# A nanobody against the helical face of cytochrome b562

The binder covers a mostly helical surface of cytochrome b562 from an unclassified Gilvimarinus, where acidic and polar side chains surround small nonpolar ones. The binder is a 113-residue nanobody, whose three variable loops (CDR1, CDR2 and CDR3) sit on a supporting framework. All structures here are computed rather than measured, as is every verdict on whether binding improves, weakens or holds.

Target sequence: MKKLLSVLALSLLAVACSKPDPLHESMESMGDSFKAMRESNDLAQMQSDWDAFKEARSVAAAQTMGPEEQKDFEQGMQRLAKLSKVVDAAFASGDVEAVKASLQKLGKVRKKYHDKLKVD

Starting binder: QVQLVESGGGLVQPGRSLRLSCAASGYTYISLYSAWYRQAPGKQRELVASITSSGTTNYADSVKGRFTISRDNGKNTVYLQMNSLKPEDTAVYYCNVNARSYWGQGTQVTVSS

Predicted complex (target, then binder):
């Protein structure tokens, strides 16, 4: 009876922990799309990855964090939004190297706020 | 885990139409980004069409005006309507979500006389 109850309880917790989290999913998608752009030289694929990044940032920006993290989170999302205009202009130029340079700026901001928000 | 299941491929004559479907599971929140890629024999996998959860679309030049990507969030499904098919459209078509993070197994489309 003890072992059966423990297995049932663990199974229920595992199912509950697998539920989607819009903040986690959008942050993961920003990371994945950023990595895909950085590793590519195909502007059409990079544009598609960039569309994915912008959608994920928009979804993330609509989420709420804990009260101590909320200001830094909002500031990070706002700075990414401002830098997205720089990245947009780089794509419009059609120059892969200009896109790569703009992604370096975006990447520094994303890493700064990602690291801040992971602090306990 | 995300699972993607493509369907709707087949053998068709030039000028005909096909509709591909991609059903997603394990992603119970809205798919943020979906795309169709294709790979013809001896060629690299290439983007065909993409759509965001807000409905923004993008198309490869070779398919503009012939193909339409759409989504049904209620069914967690993405579609590719392929009209005026040409032999050059012959390929394995892959569903993709999250900017190339999750892929389906692919469905064969063959356009031949």
């Amino acid at each position: 009876m003890k072992k059966l109850l423990s297995v049932l309880a663990l199974s229920l917790l595992a199912v509950a922990c697998s539920k989607p989290d819009p903040l986690h999913e959008s942050m993961e998608s920003m990371g994945d799309s950023f990595k895909a752009m950085r590793e590519s030289n195909d502007l059409a694929q990079m544009q598609s990855d960039w569309d994915a990044f912008k959608e994920a940032r928009s979804v993330a920006a609509a989420q709420t964090m804990g009260p101590e993290e909320q200001k830094d989170f909002e500031q990070g999302m706002q700075r990414l939004a401002k830098l997205s205009k720089v990245v947009d202009a780089a794509f419009a130029s059609g120059d892969v190297e200009a896109v790569k340079a703009s992604l370096q700026k975006l990447g520094k901001v994303r890493k700064k706020y990602h690291d801040k928000l992971k602090v306990d | 885990q995300v699972q993607l299941v493509e369907s709707g491929g087949g053998l068709v004559q030039p000028g005909r139409s096909l509709r591909l479907s991609c059903a997603a599971s394990g992603y119970t929140y809205i798919s943020l980004y979906s795309a169709w890629y294709r790979q013809a024999p001896g060629k690299q996998r290439e983007l065909v069409a993409s759509i965001t959860s807000s409905g923004t679309t993008n198309y490869a030049d070779s398919v503009k005006g012939r193909f339409t990507i759409s989504r049904d969030n209620g069914k967690n499904t993405v579609y590719l309507q392929m009209n005026s098919l040409k032999p050059e459209d012959t390929a394995v078509y892959y569903c993709n979500v999250n900017a190339r993070s999750y892929w389906g197994q692919g469905t064969q489309v063959t356009v031949s006389s």

Numbering runs sequentially along each chain, rather than by an antibody scheme. Residues belong to the binder unless marked as the target's. Each mutant is built on the current lead, the best design so far, and compared with it.

## 1. Y27->G + T28->K + Y33->S + S50->Y

In CDR1, Y33 hydrogen-bonds to target S48 and rests against target A52. Y27, T28 and CDR2's S50 graze target E25, P20 and S48, respectively. Following these mutations, the target is predicted to be bound worse than by the starting design. No reliable pose emerges, so contacts cannot explain the loss.

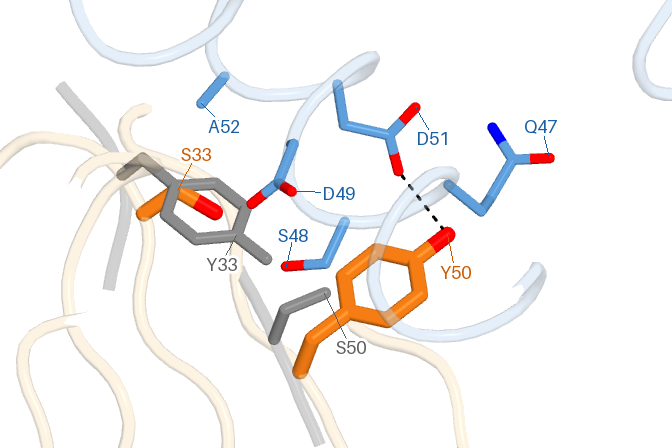
Y33->S + S50->Y near target S48 and A52, with old side chains gray, new ones orange and target residues blue. Here and below, any dashes link polar atoms that lie close in one sampled model; the description keeps to bonds found in a majority of the models.

## 2. T28->A + Y33->K + S54->N + A99->T

Besides T28 and Y33, this changes CDR2's S54, hydrogen-bonded to target E55, and CDR3's A99, which lies against target S33. With the binder so modified, its predicted affinity falls. The mutant cannot be placed confidently, though disturbed hydrogen bonds are a plausible cost.

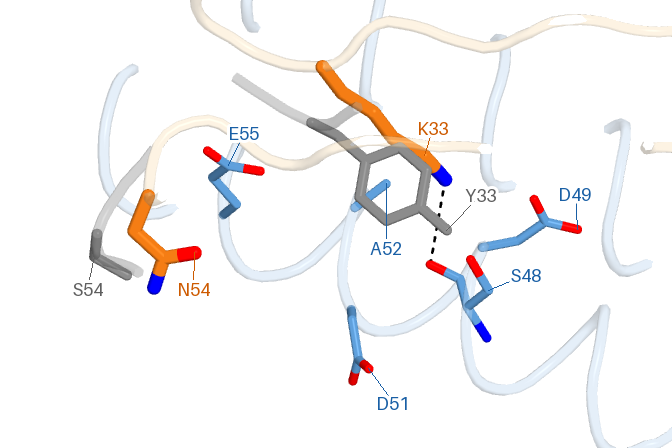
Y33->K + S54->N near target S48, A52 and E55.

## 3. Y27->H + S54->T

Y27 brushes target E25, while S54 bonds to target E55 through backbone and side chain. Versus the current lead, still the starting design, this pair is predicted to bind worse. Its pose is uncertain. Threonine keeps the hydroxyl, but its extra methyl might fit poorly.

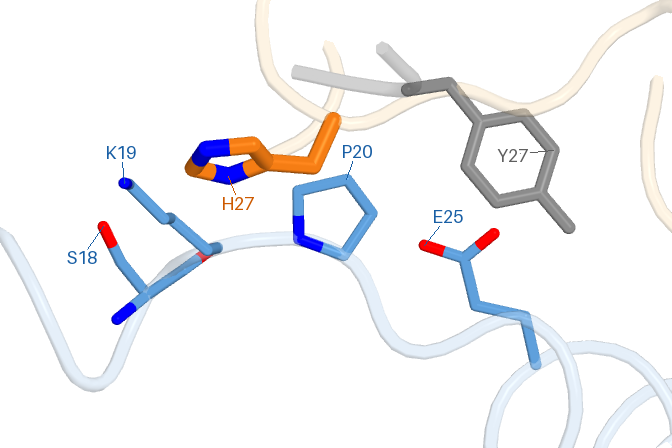
Y27->H laid onto the earlier pose, near target P20 and E25.

## 4. L32->I + Y102->H

CDR1's L32 sits against target S26, A56 and V59, and CDR3's Y102 skims target E28. For this mutant, the computed strength of binding grows, and it becomes the current lead.

I32 keeps leucine's partners and adds target E25 and E55. H102 makes no lasting contact, and N58 gains a hydrogen bond to target D51. Isoleucine branches closer to the backbone, which may suit this surface, although the two mutations are not separated here.

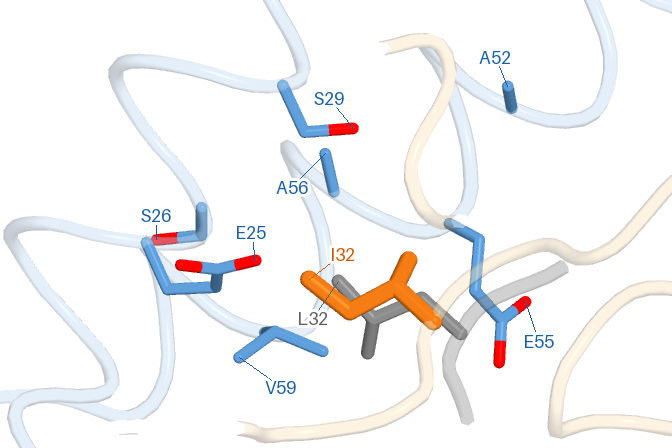
L32->I among target E25, S26, E55, A56 and V59.

## 5. I32->N + R100->Y

I32 covers the patch around target A56, and CDR3's R100 now forms salt bridges with target E25, E28 and D32. Computationally, this mutant binds very unfavorably compared with the current lead. It has no dependable pose. Putting an amide on a nonpolar patch and removing a complementary charge could both hurt.

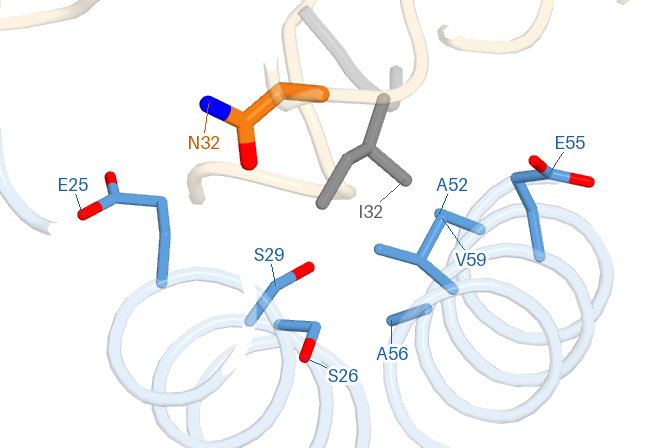
I32->N near target A52, A56 and V59.

## 6. T28->N + Y33->L + S53->R

T28 lightly meets target K19, P20 and D21. Y33 contacts target S48 and A52, and CDR2's S53 hydrogen-bonds to target E55. Our model suggests that these mutations enhance recognition of the target, and all are carried forward.

N28 has no stable partner, and L33 keeps only target A52. R53 forms a salt bridge with target E25 and a backbone hydrogen bond to target E55. Nearby, I32 reaches target A52, T52 bonds to target E55, and N58 trades target D51 for the backbone of target A44. Positive charge beside these acids may contribute.

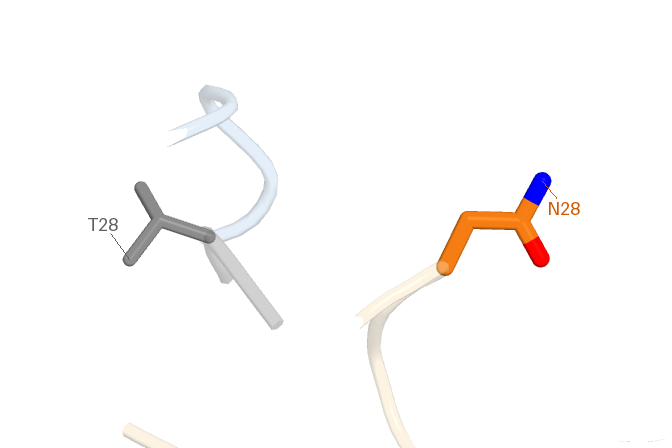
T28->N, with the old binder laid onto the new pose and no target residue close enough to draw.

## 7. Y27->R + L33->I + T52->F + R53->V

Y27 has no regular partner, and L33 touches target A52. In CDR2, T52 contacts target D51 and E55, and R53 engages target E25 and E55. Following these mutations, the target is expected to be bound far worse. No convincing pose appears. Nonpolar side chains at 52 and 53 cannot hydrogen-bond or pair with acids, which may be the cost.

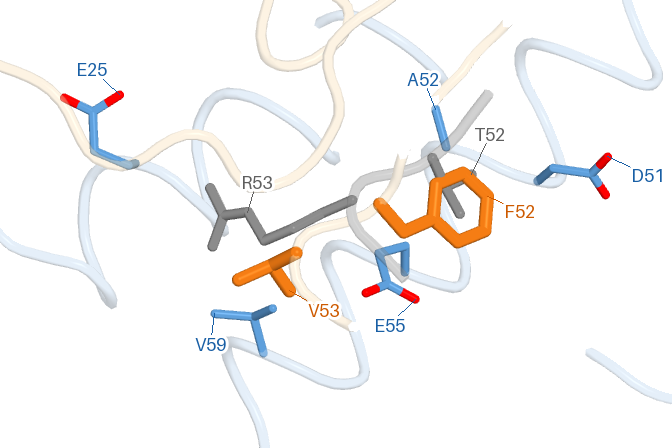
T52->F + R53->V near target E25, D51 and E55.

## 8. G26->V + S50->N + A99->M + R100->T

CDR1's G26 lacks a consistent contact, S50 hydrogen-bonds to target S48, and A99 meets target D32. R100 here lies against target Q45 and pairs with target D49. With these changes, predicted affinity falls sharply. The pose is unresolved, leaving crowding and lost charge as guesses.

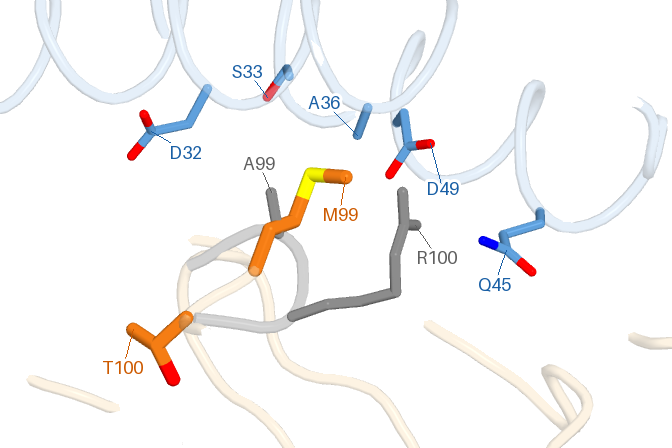
A99->M + R100->T laid onto the earlier pose, near target D32, Q45 and D49.

## 9. G26->A + Y27->W + L33->D + S50->F

G26 and Y27 have no firm contacts, whereas L33 covers target A52 and S50 bonds to target S48. Versus the current lead, this mutant is predicted to bind far worse. Its placement is unreliable, but aspartate seems ill suited to an alanine flanked by acids, and phenylalanine lacks serine's hydroxyl.

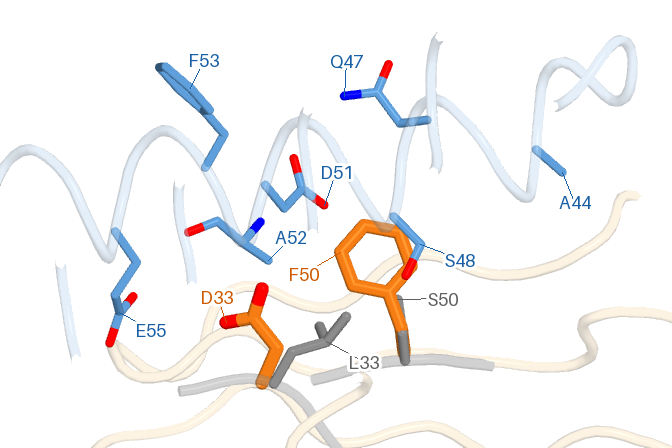
L33->D + S50->F laid onto the earlier pose, near target S48, D51 and A52.

## 10. I32->L

This restores the original leucine where I32 contacts target E25, A52, E55 and A56. For this mutant, modelled binding strength shrinks greatly. L32 retains only target A56. The two side chains are isomers and nothing else is mutated, so shape probably matters here beyond hydrophobicity alone.

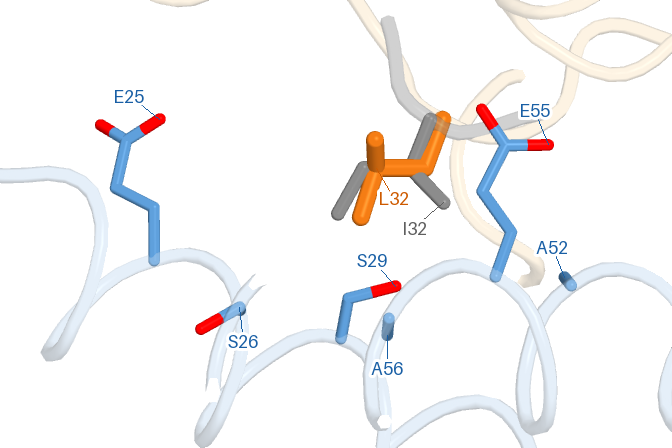
I32->L among target E25, A52, E55 and A56.

## 11. N58->T

CDR2's N58 hydrogen-bonds to the backbone of target A44 and leans on target Q47. Computationally, the binder carrying threonine binds favorably compared with the current lead, and replaces it.

T58 lies against target Q47 and S48 and hydrogen-bonds to target D51, which T56 now also touches. Threonine's compact pairing of hydroxyl and methyl probably lets it bond and pack at once.

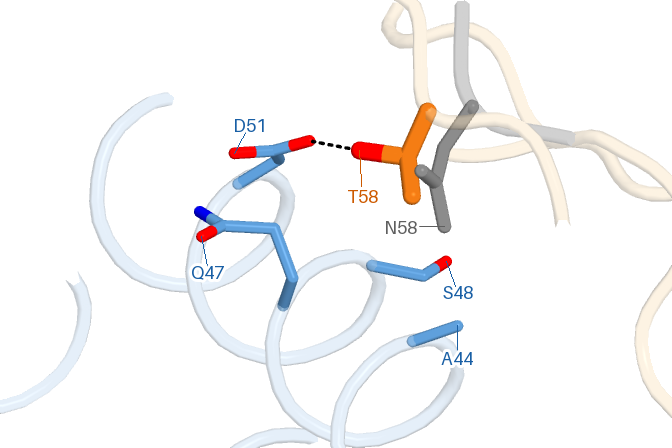
N58->T beside target A44, Q47, S48 and D51.

## 12. N28->M + L33->F + T58->S

N28 grazes target P20, L33 meets target A52, and T58 holds target Q47, S48 and D51. Our model suggests that this combination severely hinders recognition.

The binder shifts. M28 stays peripheral, F33 touches target S48 and A52, and S58 scarcely reaches target D51. Y29, A99 and R100 gain contacts, but I32, L47 and T56 lose target A52, A44 and D51, respectively. The larger ring or a looser hold at 58 could drive the movement.

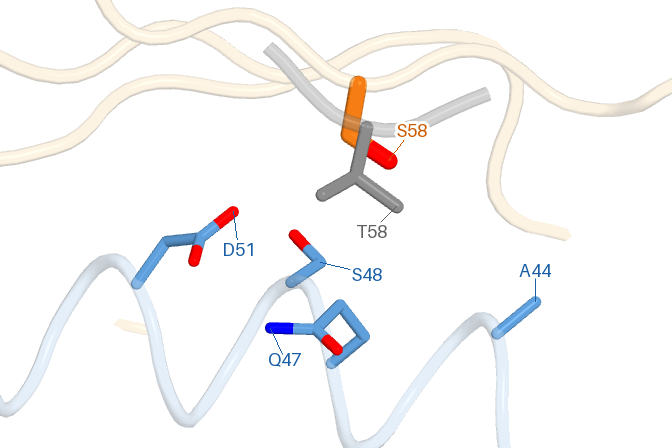
T58->S beside target Q47, S48 and D51.

## 13. I30->L + T58->I

CDR1's I30 has no persistent contact, while T58 offers its hydroxyl to target D51. Following these mutations, the target is predicted to be bound far worse.

L30 remains unengaged. I58 still touches target Q47 and S48 but cannot make the hydrogen bond. T52 loses its packing against target E55, although I32, R100 and S101 gain contacts. The missing hydroxyl is a likely cause, though it is not tested alone.

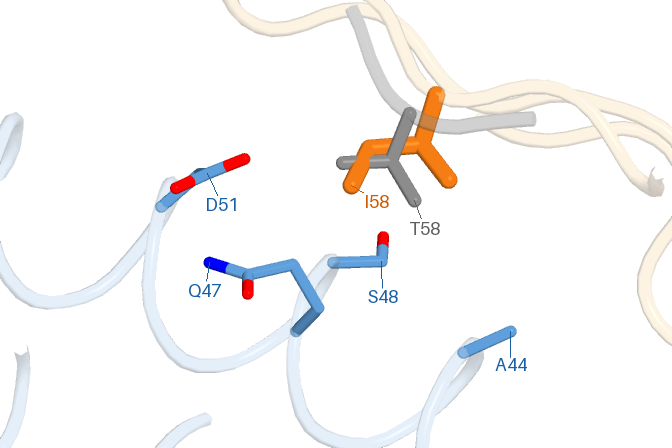
T58->I beside target Q47, S48 and D51.

## 14. N28->F + Y29->G + S31->I + Y59->R

In CDR1, N28 and Y29 brush target P20 and E25, respectively, and S31 has no settled contact. CDR2's Y59 skims target A44. Through these mutations, predicted affinity rises, giving a new current lead.

The new residues touch the target faintly at most, but the unchanged I30 now rests on target P22. Glycine may let the loop rearrange, though the contacts single out no mutation.

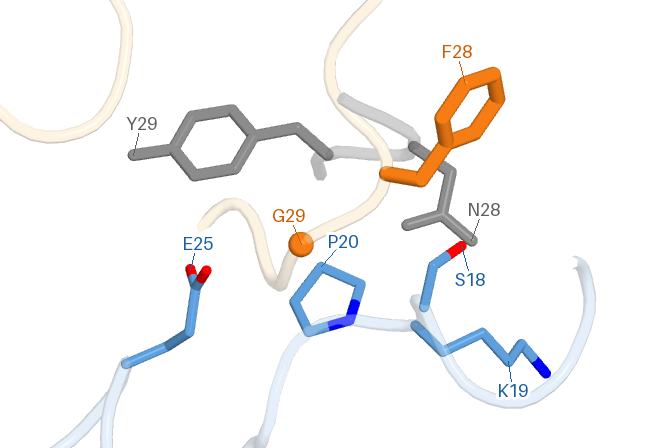
N28->F + Y29->G near target P20 and E25.

## 15. F28->T + R53->Y + T58->N + R59->Y

F28 and R59 are marginal contacts, R53 lies along target E55, and T58 bonds to target D51. Versus the current lead, this mutant is expected to bind far worse.

T28 stays marginal, Y59 has no stable contact, and Y53 hardly reaches target E55. N58 returns to the backbone of target A44. I30 loses target P22, and framework Y37 loses its bond to target Q45. Giving up threonine probably contributes, consistent with mutant 11.

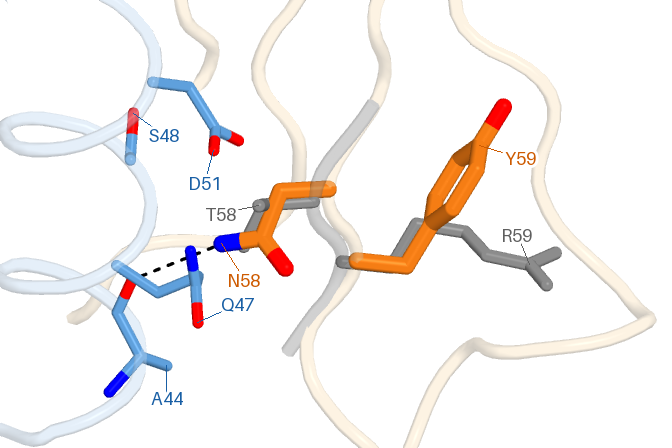
T58->N + R59->Y near target A44, Q47 and D51.

## 16. S54->E

S54 hydrogen-bonds to target E55 through its backbone and hydroxyl. For this mutant, predicted binding strength shrinks. E54 still touches that glutamate, but the hydrogen bonds are gone and like charges sit close together. Repulsion probably adds to the loss.

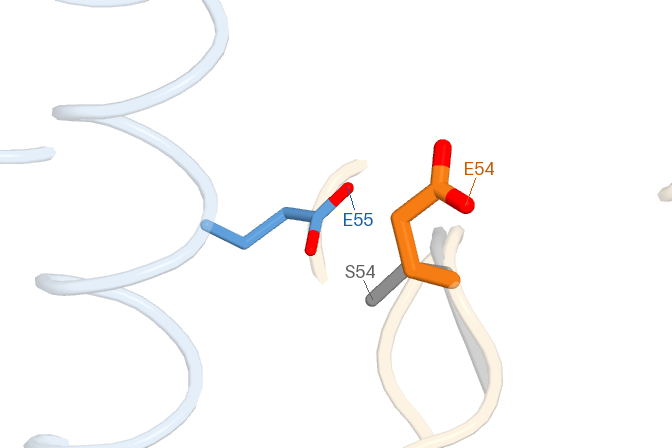
S54->E beside target E55.

## 17. F28->V

F28 makes only glancing contact with target P20. Computationally, the valine mutant binds comparably to the current lead, which is retained. V28 has no regular partner, suggesting that the ring contributes little.

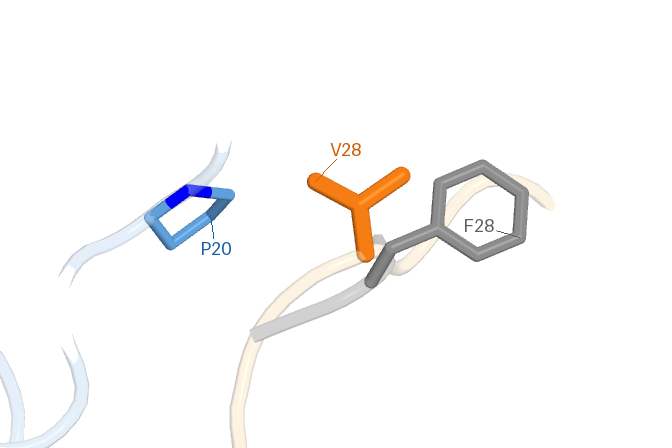
F28->V near target P20.

## 18. I30->F + T52->N + S54->Y

I30 rests on target P22, while T52 and S54 both hydrogen-bond to target E55. Our model suggests that these mutations greatly hinder recognition.

F30 reaches target P22 and V59, but N52 and Y54 only graze target E55. The binder moves: Y27 and N98 gain contacts, while I32, L47 and S50 lose interactions with target A52, A44 and S48, respectively. The new contacts apparently cannot make up for the lost grip.

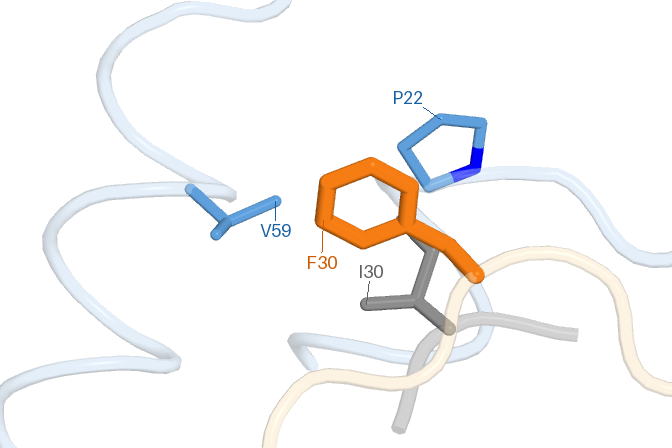
I30->F near target P22 and V59.

## 19. T57->S + R100->K

CDR2's T57 skims target D51, and R100 has no lasting contact in the current lead. Following these mutations, the target is predicted to be bound about as well as before, so the lead stays. S57 remains marginal, and K100 forms a salt bridge with target D32. Exposed salt bridges often add little because water competes for the charges, which may apply here.

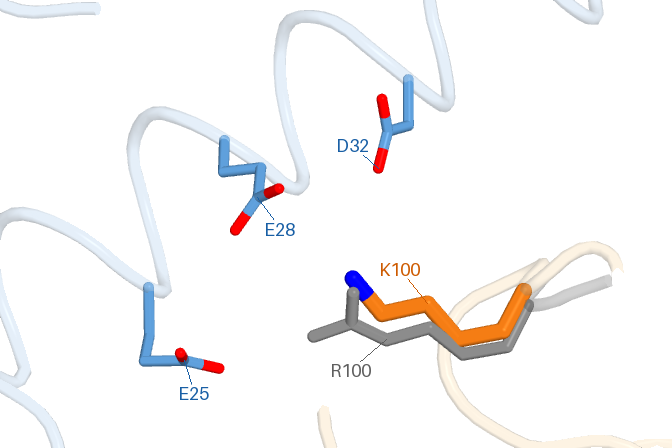
T57->S is not shown in this view of R100->K near target E25, E28 and D32.

## The final design and what the target wants

Mutant 14 is the best overall, with a confidently modelled interface and far better predicted binding than the start. It carries T28->F + Y29->G + S31->I + L32->I + Y33->L + S53->R + N58->T + Y59->R + Y102->H.

Final binder: QVQLVESGGGLVQPGRSLRLSCAASGYFGIIILSAWYRQAPGKQRELVASITRSGTTTRADSVKGRFTISRDNGKNTVYLQMNSLKPEDTAVYYCNVNARSHWGQGTQVTVSS

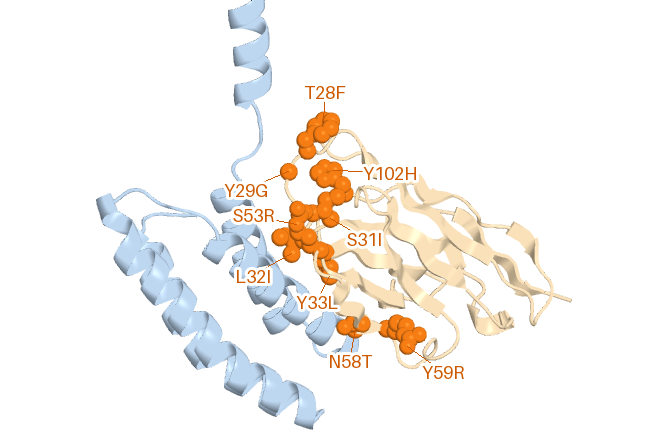
The final complex, with the target pale blue, the binder pale orange and side chains that differ from the start as orange spheres.

The predictions favor aliphatic side chains in CDR1: I30 on target P22, L33 on target A52, and especially I32 across target A52, E55, A56 and V59. In CDR2 they favor small hydroxyl-bearing residues, with S50 bonding to target S48, T52 and S54 to target E55, and T58 to target D51. R53 and T56 add packing, while framework Y37 and L47 cover the area around target A44 and Q45.

Single mutations support I32, S54 and T58 most directly, whereas the other preferences rest on combined changes or modelled contacts. Position 28 tolerates valine, and positions 57 and 100 accept conservative replacements together. The predictions disfavor leucine at 32 and negative charge at 54, and, less certainly, charge at 33, bulky replacements at 50, 52 and 54, and loss of the hydroxyl at 58.